# Fitting a nanobody to a bacterial DUF4286 protein

An aspartate projects from a helix of the target, a bacterial DUF4286 domain-containing protein, and meets two serines of the starting nanobody. Nearby lie a largely nonpolar helical surface and the edge of a strand. All structures and binding effects described here are computed predictions, not laboratory measurements.

Target sequence: MATVLFMVKASIPKEKEEAFNRWYDEVHVPMFLQFNGAVSARRYKAILGEDKYQYLAMYELKDEATFQKLMDSDHFKALKADYDAKFGSVSERARVAYVQVFP

Starting nanobody: QVQLVESGGGLVQPGGSLRLSCAASGFDSSDLYLNWVRQPPGKGLEWVSGISMLSGFKTYADSVEGRFTIIRDNDKKMVYLQMTSLKTEDTAVYYCARFSADDGRVEISHEGQGTQVTVSS

The two are predicted to dock like this:
């Protein structure tokens, strides 16, 4: 019942932002969502505060066991590899995950 | 615009093999994540397999893993689904698909008529 939010923050130079967002929305997110137990995904742009990352991808996974399977999976390795091939030289990422404590 | 055309379906006995083809055209500026989905009689669409056209990483539904192989040919812009050890529950119309996201979930884009696979003795 307790879900997990897996969050990936990303930086991207202004000149690559349009291509980055298009690829992320049309290729990367749909590929993620095919992992068994991925519930949803949404992306956000920073609008307030000091954050060196302009974008946040927020993925919901059905439980903590599913999150651990994802982290150990070839699926996740492939998602990282595709990202690195496309944008790894110009984009930094930070990853965090939270388990649901309410409701 | 991306166009996807499936072929290679047919009638086959249980335990048999069949190879489906997907011809892709109209994409040039973005990498693709291409997928096979199927619709069994009287049921909804079911994802079967996907492949990243950039890295070649392959993913499979649990129900077909070990029996089906997705194959890419980037030069010819083709994707194949090699099916072996076919079972009657594999009977379906098979579609080659591109995905999009809607309301936080994946939505399957259907680009052609599909190709019928019938597994029966």
């Amino acid at each position: 019942m307790a879900t997990v939010l897996f969050m990936v923050k990303a930086s991207i130079p202004k000149e690559k932002e349009e291509a980055f967002n298009r690829w992320y929305d049309e290729v990367h997110v749909p590929m993620f969502l095919q992992f068994n137990g991925a519930v949803s995904a949404r992306r956000y742009k920073a609008i307030l505060g000091e954050d060196k990352y302009q974008y946040l991808a927020m993925y919901e996974l059905k439980d903590e066991a599913t999150f651990q399977k994802l982290m150990d999976s070839d699926h996740f390795k492939a998602l990282k590899a595709d990202y690195d091939a496309k944008f790894g030289s110009v984009s930094e990422r930070a990853r965090v995950a939270y388990v649901q404590v309410f409701p | 615009q991306v166009q996807l055309v499936e072929s290679g379906g047919g009638l086959v006995q249980p335990g048999g093999s069949l190879r489906l083809s997907c011809a892709a055209s109209g994409f040039d500026s973005s990498d693709l994540y291409l997928n096979w989905v199927r619709q069994p009689p009287g049921k909804g669409l079911e994802w079967v397999s996907g492949i990243s056209m950039l890295s070649g990483f392959k993913t499979y539904a649990d129900s077909v893993e070990g029996r089906f192989t997705i194959i890419r040919d980037n030069d010819k812009k083709m994707v194949y689904l090699q099916m072996t050890s076919l079972k009657t529950e594999d009977t379906a119309v098979y579609y080659c698909a591109r995905f999009s996201a809607d309301d936080g979930r994946v939505e399957i884009s259907h680009e052609g008529q599909g190709t019928q696979v019938t597994v029966s003795s």

Numbering is sequential along each chain rather than by an antibody scheme. The aspartate is target D82, and the serines are S52 and S55 in the binder's second binding loop, CDR2. The third loop, CDR3, reaches the strand at target A41 and R42. Every mutation is in the binder and is made on the best design so far.

## Target D82 and the binder's CDR3

Design 1. Binder L54 rests against target D82 and A85, while binder S100 grazes target P30. What does L54->H/S100->G do?

Prediction: Predicted binding is greatly reduced, and the nanobody has no reliable placement. The more polar histidine ring may be a poor substitute for leucine against the helix, but this pair alone cannot assign blame.

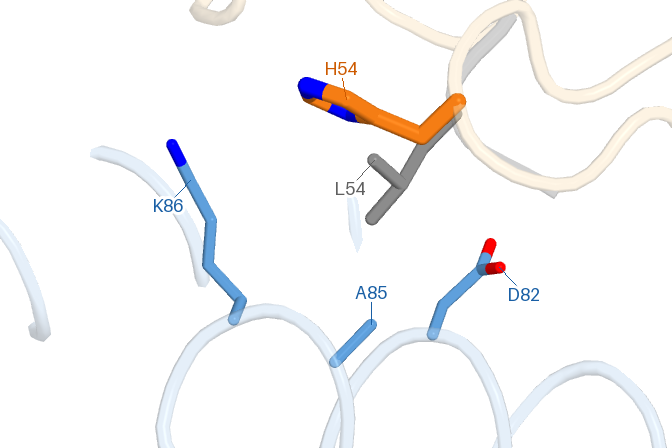
L54->H is laid onto the earlier pose near target D82, A85 and K86, with the old side chain gray, the new one orange and target residues blue. Only one of the repeated predictions is pictured each time, with dashes for its possible hydrogen bonds; a bond that most other predictions lack is treated as absent in the text.

Design 2. What happens with S100->G alone, at that light contact with target P30?

Prediction: Predicted binding is improved, and the mutation is carried forward. Glycine still only brushes target P30, but binder S55 gains a backbone hydrogen bond to target D82. Glycine's flexibility may let the loop settle better. The comparison also points to histidine as the problem in design 1.

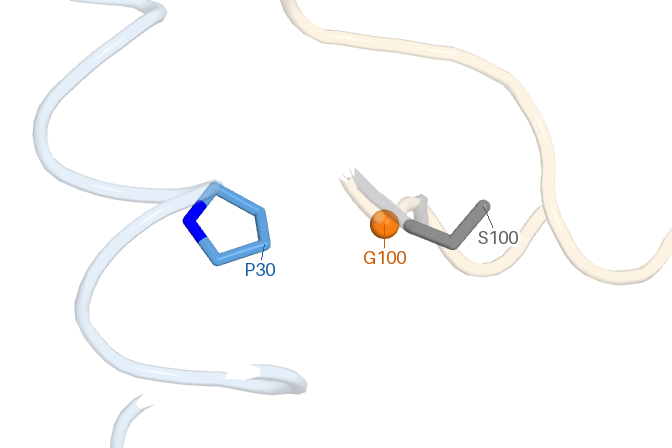
S100->G is shown beside target P30.

Design 3. Binder R105 lightly touches target L33 and V39. How does R105->Y fare?

Prediction: Predicted binding is sharply reduced, with no dependable pose. Arginine's sparse contacts do not explain so large an effect, though its charge or flexibility may matter.

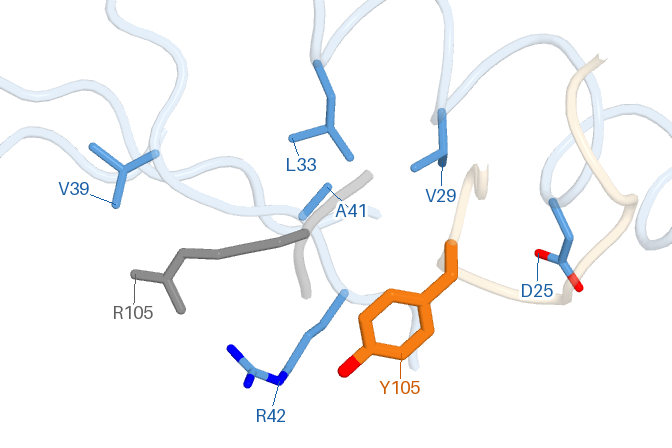
R105->Y is overlaid on the earlier pose near target L33, V39, A41 and R42.

Design 4. Binder L54 lies against target D82, and binder G100 skims target P30. What follows from L54->K/G100->S?

Prediction: The pair leaves predicted binding much reduced, and no convincing complex forms. Lysine might seem a natural partner for aspartate, but target D82 already has hydrogen-bond partners, and a nonpolar neighbor may suit it better. The helpful glycine is also gone, so lysine's share is uncertain.

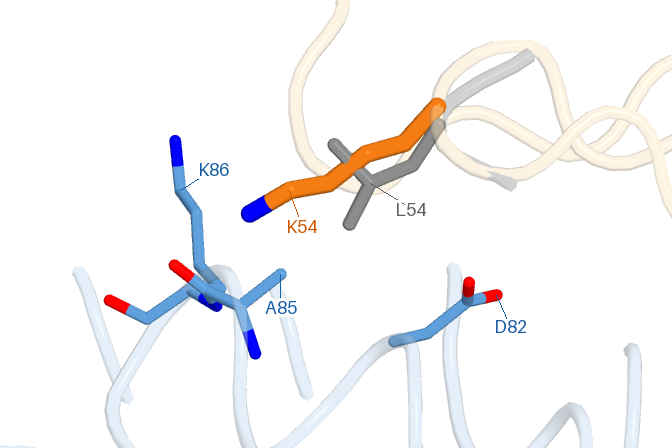
L54->K is placed on the earlier pose beside target D82, A85 and K86.

## The nonpolar patch around target P30

Design 5. Binder L32 has only a glancing contact with target V27, as does binder A101 with target L33. What is the effect of L32->A/A101->V?

Prediction: Predicted binding is greatly improved, making this the best design so far. Binder V101 nestles against target V29, P30 and L33, while binder A32 remains marginal. Binder L54 picks up target K86, and binder S55 loses its backbone bond to target D82. Valine probably helps by covering nonpolar surface that alanine hardly reaches, although neither mutation is tested alone.

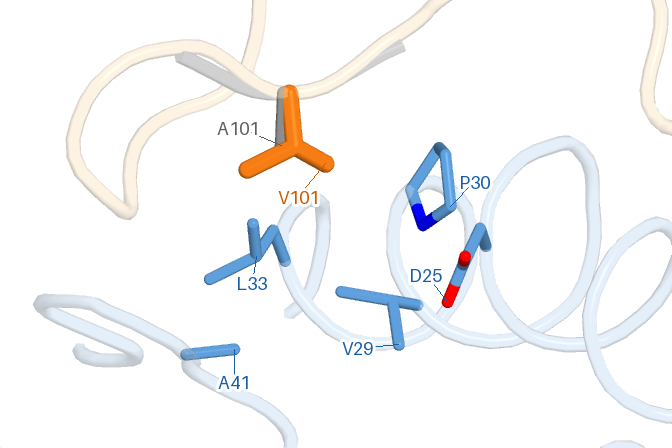
A101->V appears with target V29, P30 and L33.

Design 6. Binder Y33 lies across target P30, M31 and Q34, and binder L54 contacts target D82 and K86. How does Y33->E/L54->K compare?

Prediction: Here predicted binding is strongly reduced, and no pose can be trusted. Glutamate would bring a charge onto a mostly nonpolar patch, and lysine could be repelled by target K86. Either or both may be responsible.

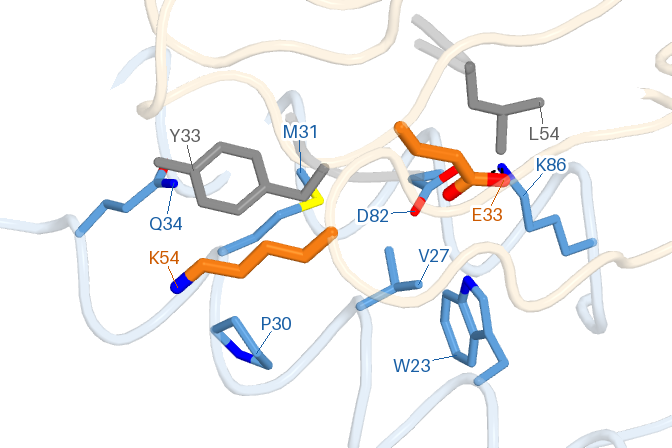
Y33->E/L54->K is shown with target P30, M31, Q34, D82 and K86.

Design 7. Binder S29 has no lasting target contact, and binder V106 just reaches target L33 and Q34. What comes of S29->F/V106->L?

Prediction: Predicted binding is improved, and both mutations are kept. Binder L106 sits against target P30, L33 and Q34, while binder F29 finds no steady partner. Binder L54 now meets target W23, and binder S55 regains its backbone bond to target D82. Leucine's extra reach is the likelier explanation, though an indirect effect of phenylalanine cannot be excluded.

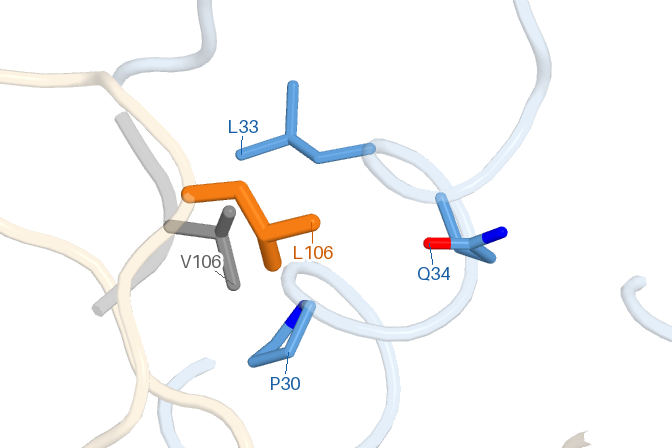
V106->L is drawn with target P30, L33 and Q34.

## The binder's CDR2 serines and CDR3 flanks

Design 8. Binder S55 hydrogen-bonds to target D82 through both backbone and side chain, and binder L106 covers target P30, L33 and Q34. What does S55->R/L106->M do?

Prediction: Predicted binding is greatly reduced. The pose shifts, leaving binder R55 without a stable contact and bringing binder M106 against target D74, with a backbone hydrogen bond. Contacts with target W23, V29 and V39 are lost. Removing the small serine may release an anchor, but methionine could contribute too.

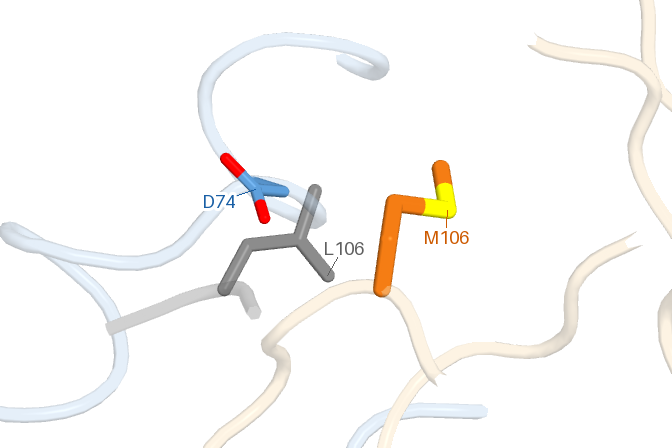
L106->M is shown near target D74, with the old binder laid onto the new pose.

Design 9. Binder S52 touches target M31 and hydrogen-bonds to target D82, while binder G100 brushes target P30. Where does S52->N/G100->S lead?

Prediction: The result is much reduced predicted binding. Binder N52 keeps both of serine's contacts, and binder S100 has no steady partner. Binder Y33 gains target V27 and binder F57 gains target M31, but packing on target W23 and the backbone bond from binder S55 disappear. Two slightly larger residues may push the loops out of position, and their effects cannot be separated.

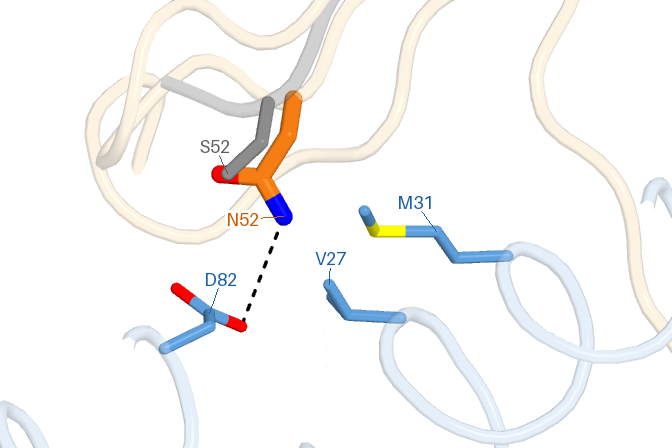
S52->N appears among target V27, M31 and D82.

Design 10. Binder F99 makes faint contact with target E26, P30 and Q34. What happens when F99->Y adds a hydroxyl?

Prediction: Predicted binding is sharply reduced. Tyrosine contacts target M31 and Q34 and forms a backbone hydrogen bond to the latter, but in a different pose. The original arrangement may lack room or a partner for the hydroxyl. More contact at one residue need not mean a better interface.

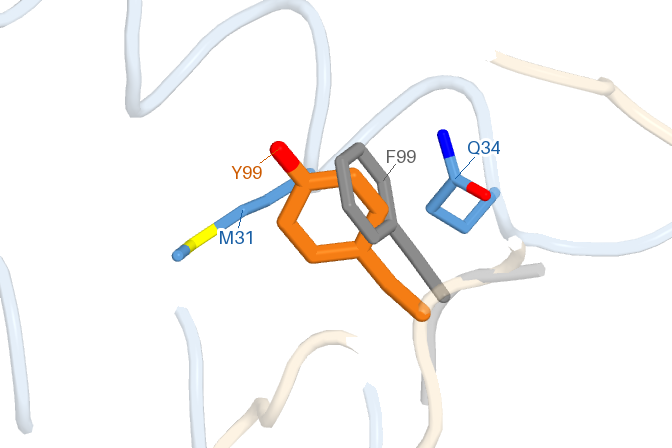
F99->Y is shown with target M31 and Q34, the old binder overlaid on the new pose.

## The target's strand edge and helical face

Design 11. Binder D103 forms a salt bridge and a backbone hydrogen bond with target R42, and binder G104 pairs backbone to backbone with target A41. How does D103->N/G104->R fare?

Prediction: Predicted binding is heavily reduced, with no reliable docking. Asparagine removes the charge needed for the salt bridge, and arginine may prevent a backbone shape that glycine allows. Either could undo the pairing with the strand.

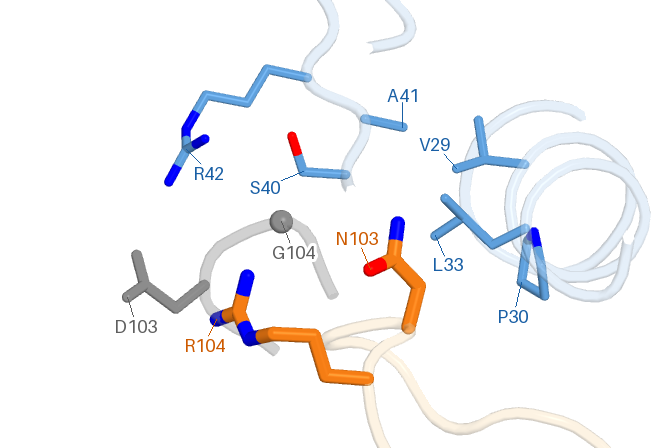
D103->N/G104->R is laid onto the earlier pose beside target S40, A41 and R42.

Design 12. Binder S52 contacts target M31 and D82, and binder L106 rests on target P30, L33 and Q34. What is expected of S52->R/L106->N?

Prediction: With this pair, predicted binding is greatly reduced and the placement becomes uncertain. Arginine probably crowds a site suited to serine, while asparagine would offer a polar amide to a largely nonpolar surface.

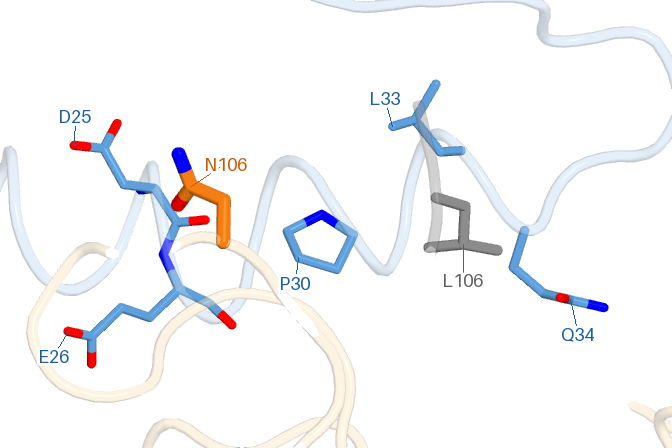
L106->N is overlaid on the earlier pose near target P30, L33 and Q34.

Design 13. Binder Y33 covers target P30, M31 and Q34, while binder F99 grazes target E26, P30 and Q34. What does Y33->L/F99->M change?

Prediction: Predicted binding is reduced. The new leucine keeps target P30 and M31 but loses Q34, and the methionine touches as lightly as phenylalanine. Binder N35 gains a hydrogen bond to target Q34 and binder F57 meets target M31, yet binder L54 and V101 lose target W23 and V29, respectively. Nonpolar replacements seem to reproduce only part of the fit of the aromatic rings.

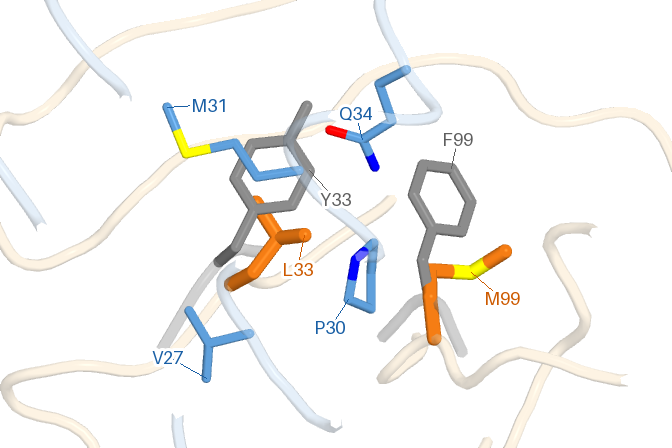
Y33->L/F99->M is drawn with target V27, P30, M31 and Q34.

Design 14. Binder G100 skims target P30, and binder L106 lies on target P30, L33 and Q34. How does G100->Y/L106->F compare?

Prediction: This design has reduced predicted binding. In a different pose, binder F106 meets target M31, H75, A78 and L79, while binder Y100 has no consistent contact. One or both rings may be too bulky for the original loop arrangement.

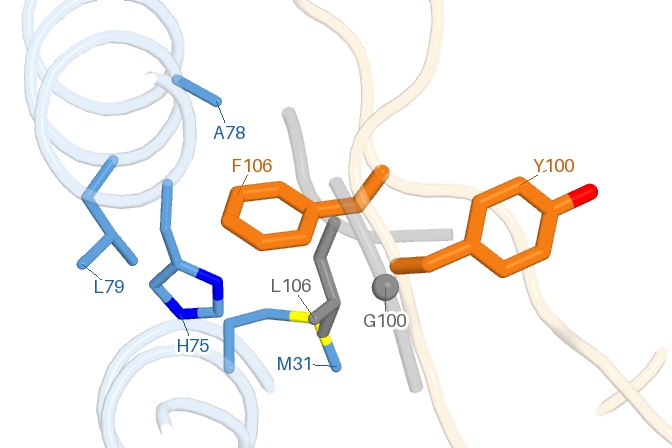
G100->Y/L106->F appears with target M31, H75, A78 and L79, the old binder laid onto the new pose.

## The rim of the site

Design 15. Binder L54 contacts target W23 and D82, and binder F57 lies along target D74, H75 and A78. What follows from L54->R/F57->R?

Prediction: Predicted binding is strongly reduced, and no credible pose emerges. Attraction to the nearby target aspartates apparently cannot replace the packing of a leucine and an aromatic ring.

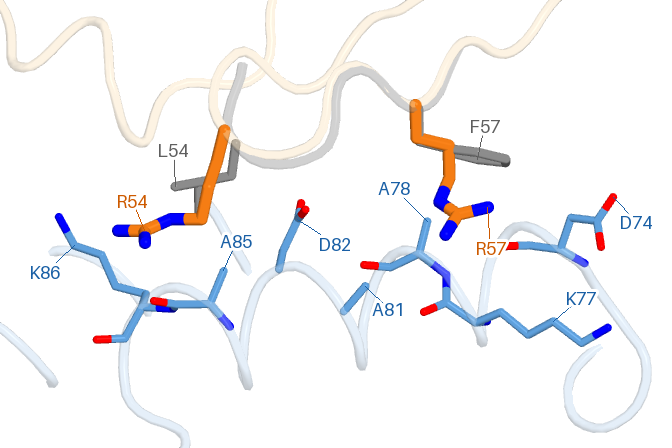
L54->R/F57->R is placed on the earlier pose near target D74, A78, D82 and K86.

Design 16. In the best design so far, binder R105 hydrogen-bonds to the backbone of target V39. What does R105->E do?

Prediction: Predicted binding is greatly reduced, without a dependable pose. Glutamate reverses the charge and cannot donate a hydrogen bond to a backbone carbonyl. Together with the tyrosine in design 3, this suggests a preference for a long, positively charged donor.

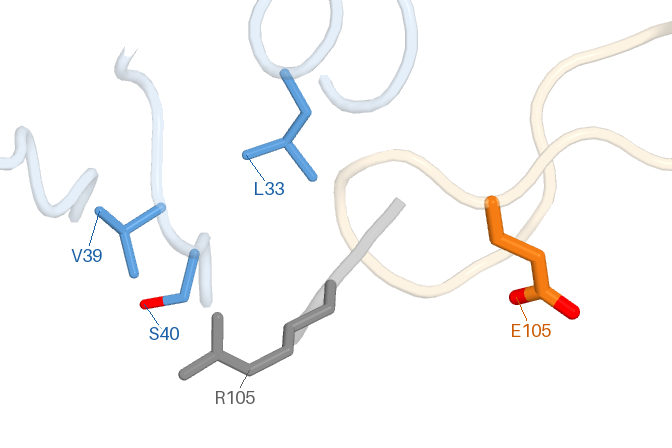
R105->E is laid onto the earlier pose beside target L33, V39 and S40.

Design 17. Binder D31 touches target W23 and forms a salt bridge with target K86, while binder V101 sits on target V29, P30 and L33. What is the effect of D31->Y/V101->W?

Prediction: Predicted binding is much reduced. Tryptophan retains valine's partners, spreads to target D25, A41, R42 and R43, and hydrogen-bonds to the backbone of target D25. Tyrosine still touches target K86 but cannot form the salt bridge. Packing on target W23 is lost, as is the backbone bond from binder D103 to target R42. These losses probably outweigh the added surface, though neither mutation is isolated.

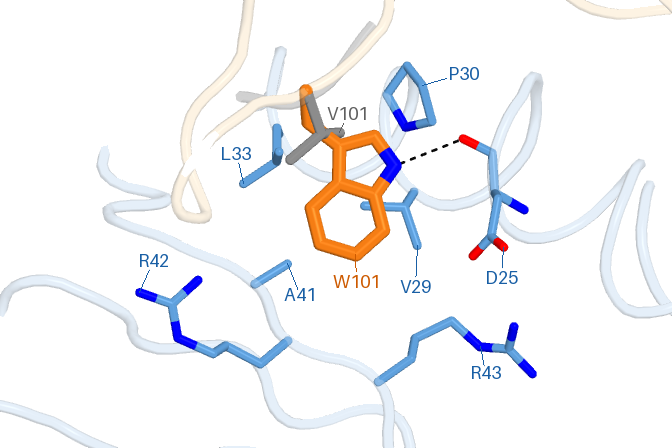
V101->W is shown among target D25, V29, P30, L33, A41, R42 and R43.

## The whole interface

The best overall is design 7, which carries S29->F/L32->A/S100->G/A101->V/V106->L. Its predicted binding is greatly improved over the start, and its interface is modelled with confidence.

Final sequence: QVQLVESGGGLVQPGGSLRLSCAASGFDFSDAYLNWVRQPPGKGLEWVSGISMLSGFKTYADSVEGRFTIIRDNDKKMVYLQMTSLKTEDTAVYYCARFGVDDGRLEISHEGQGTQVTVSS

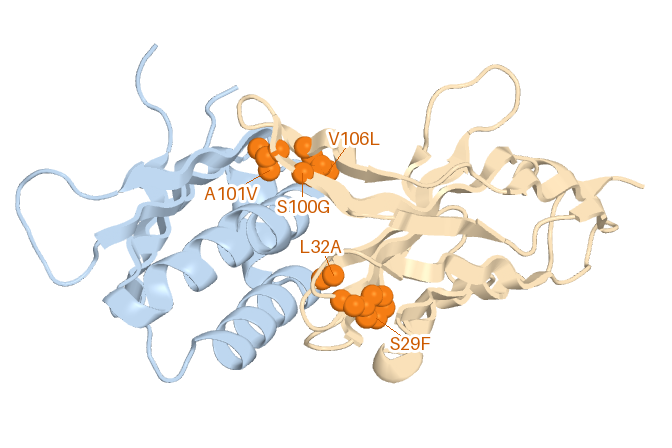
The final complex is shown with the target pale blue, the binder pale orange and side chains that differ from the start as orange spheres.

The predictions favor medium-sized nonpolar side chains over the patch formed by target V29, P30 and L33: valine at binder position 101 and leucine at 106, with glycine nearby at 100. Only the glycine's benefit is shown in isolation. They also favor keeping binder Y33 and F57 as aromatic covers for the helices, binder L54 against target W23 and D82, and phenylalanine at binder position 99.

Around this packing, the favored polar contacts are specific. Small binder serines S52 and S55 hold target D82, and binder D31, R98 and D103 pair with target K86, E26 and R42, respectively. Binder G104 and R105 bond to the strand backbone at target A41 and V39. The predictions argue against putting charged or polar groups in place of packing residues, enlarging the small loop residues that already fit, and trading a salt bridge or backbone hydrogen bond for more contact area.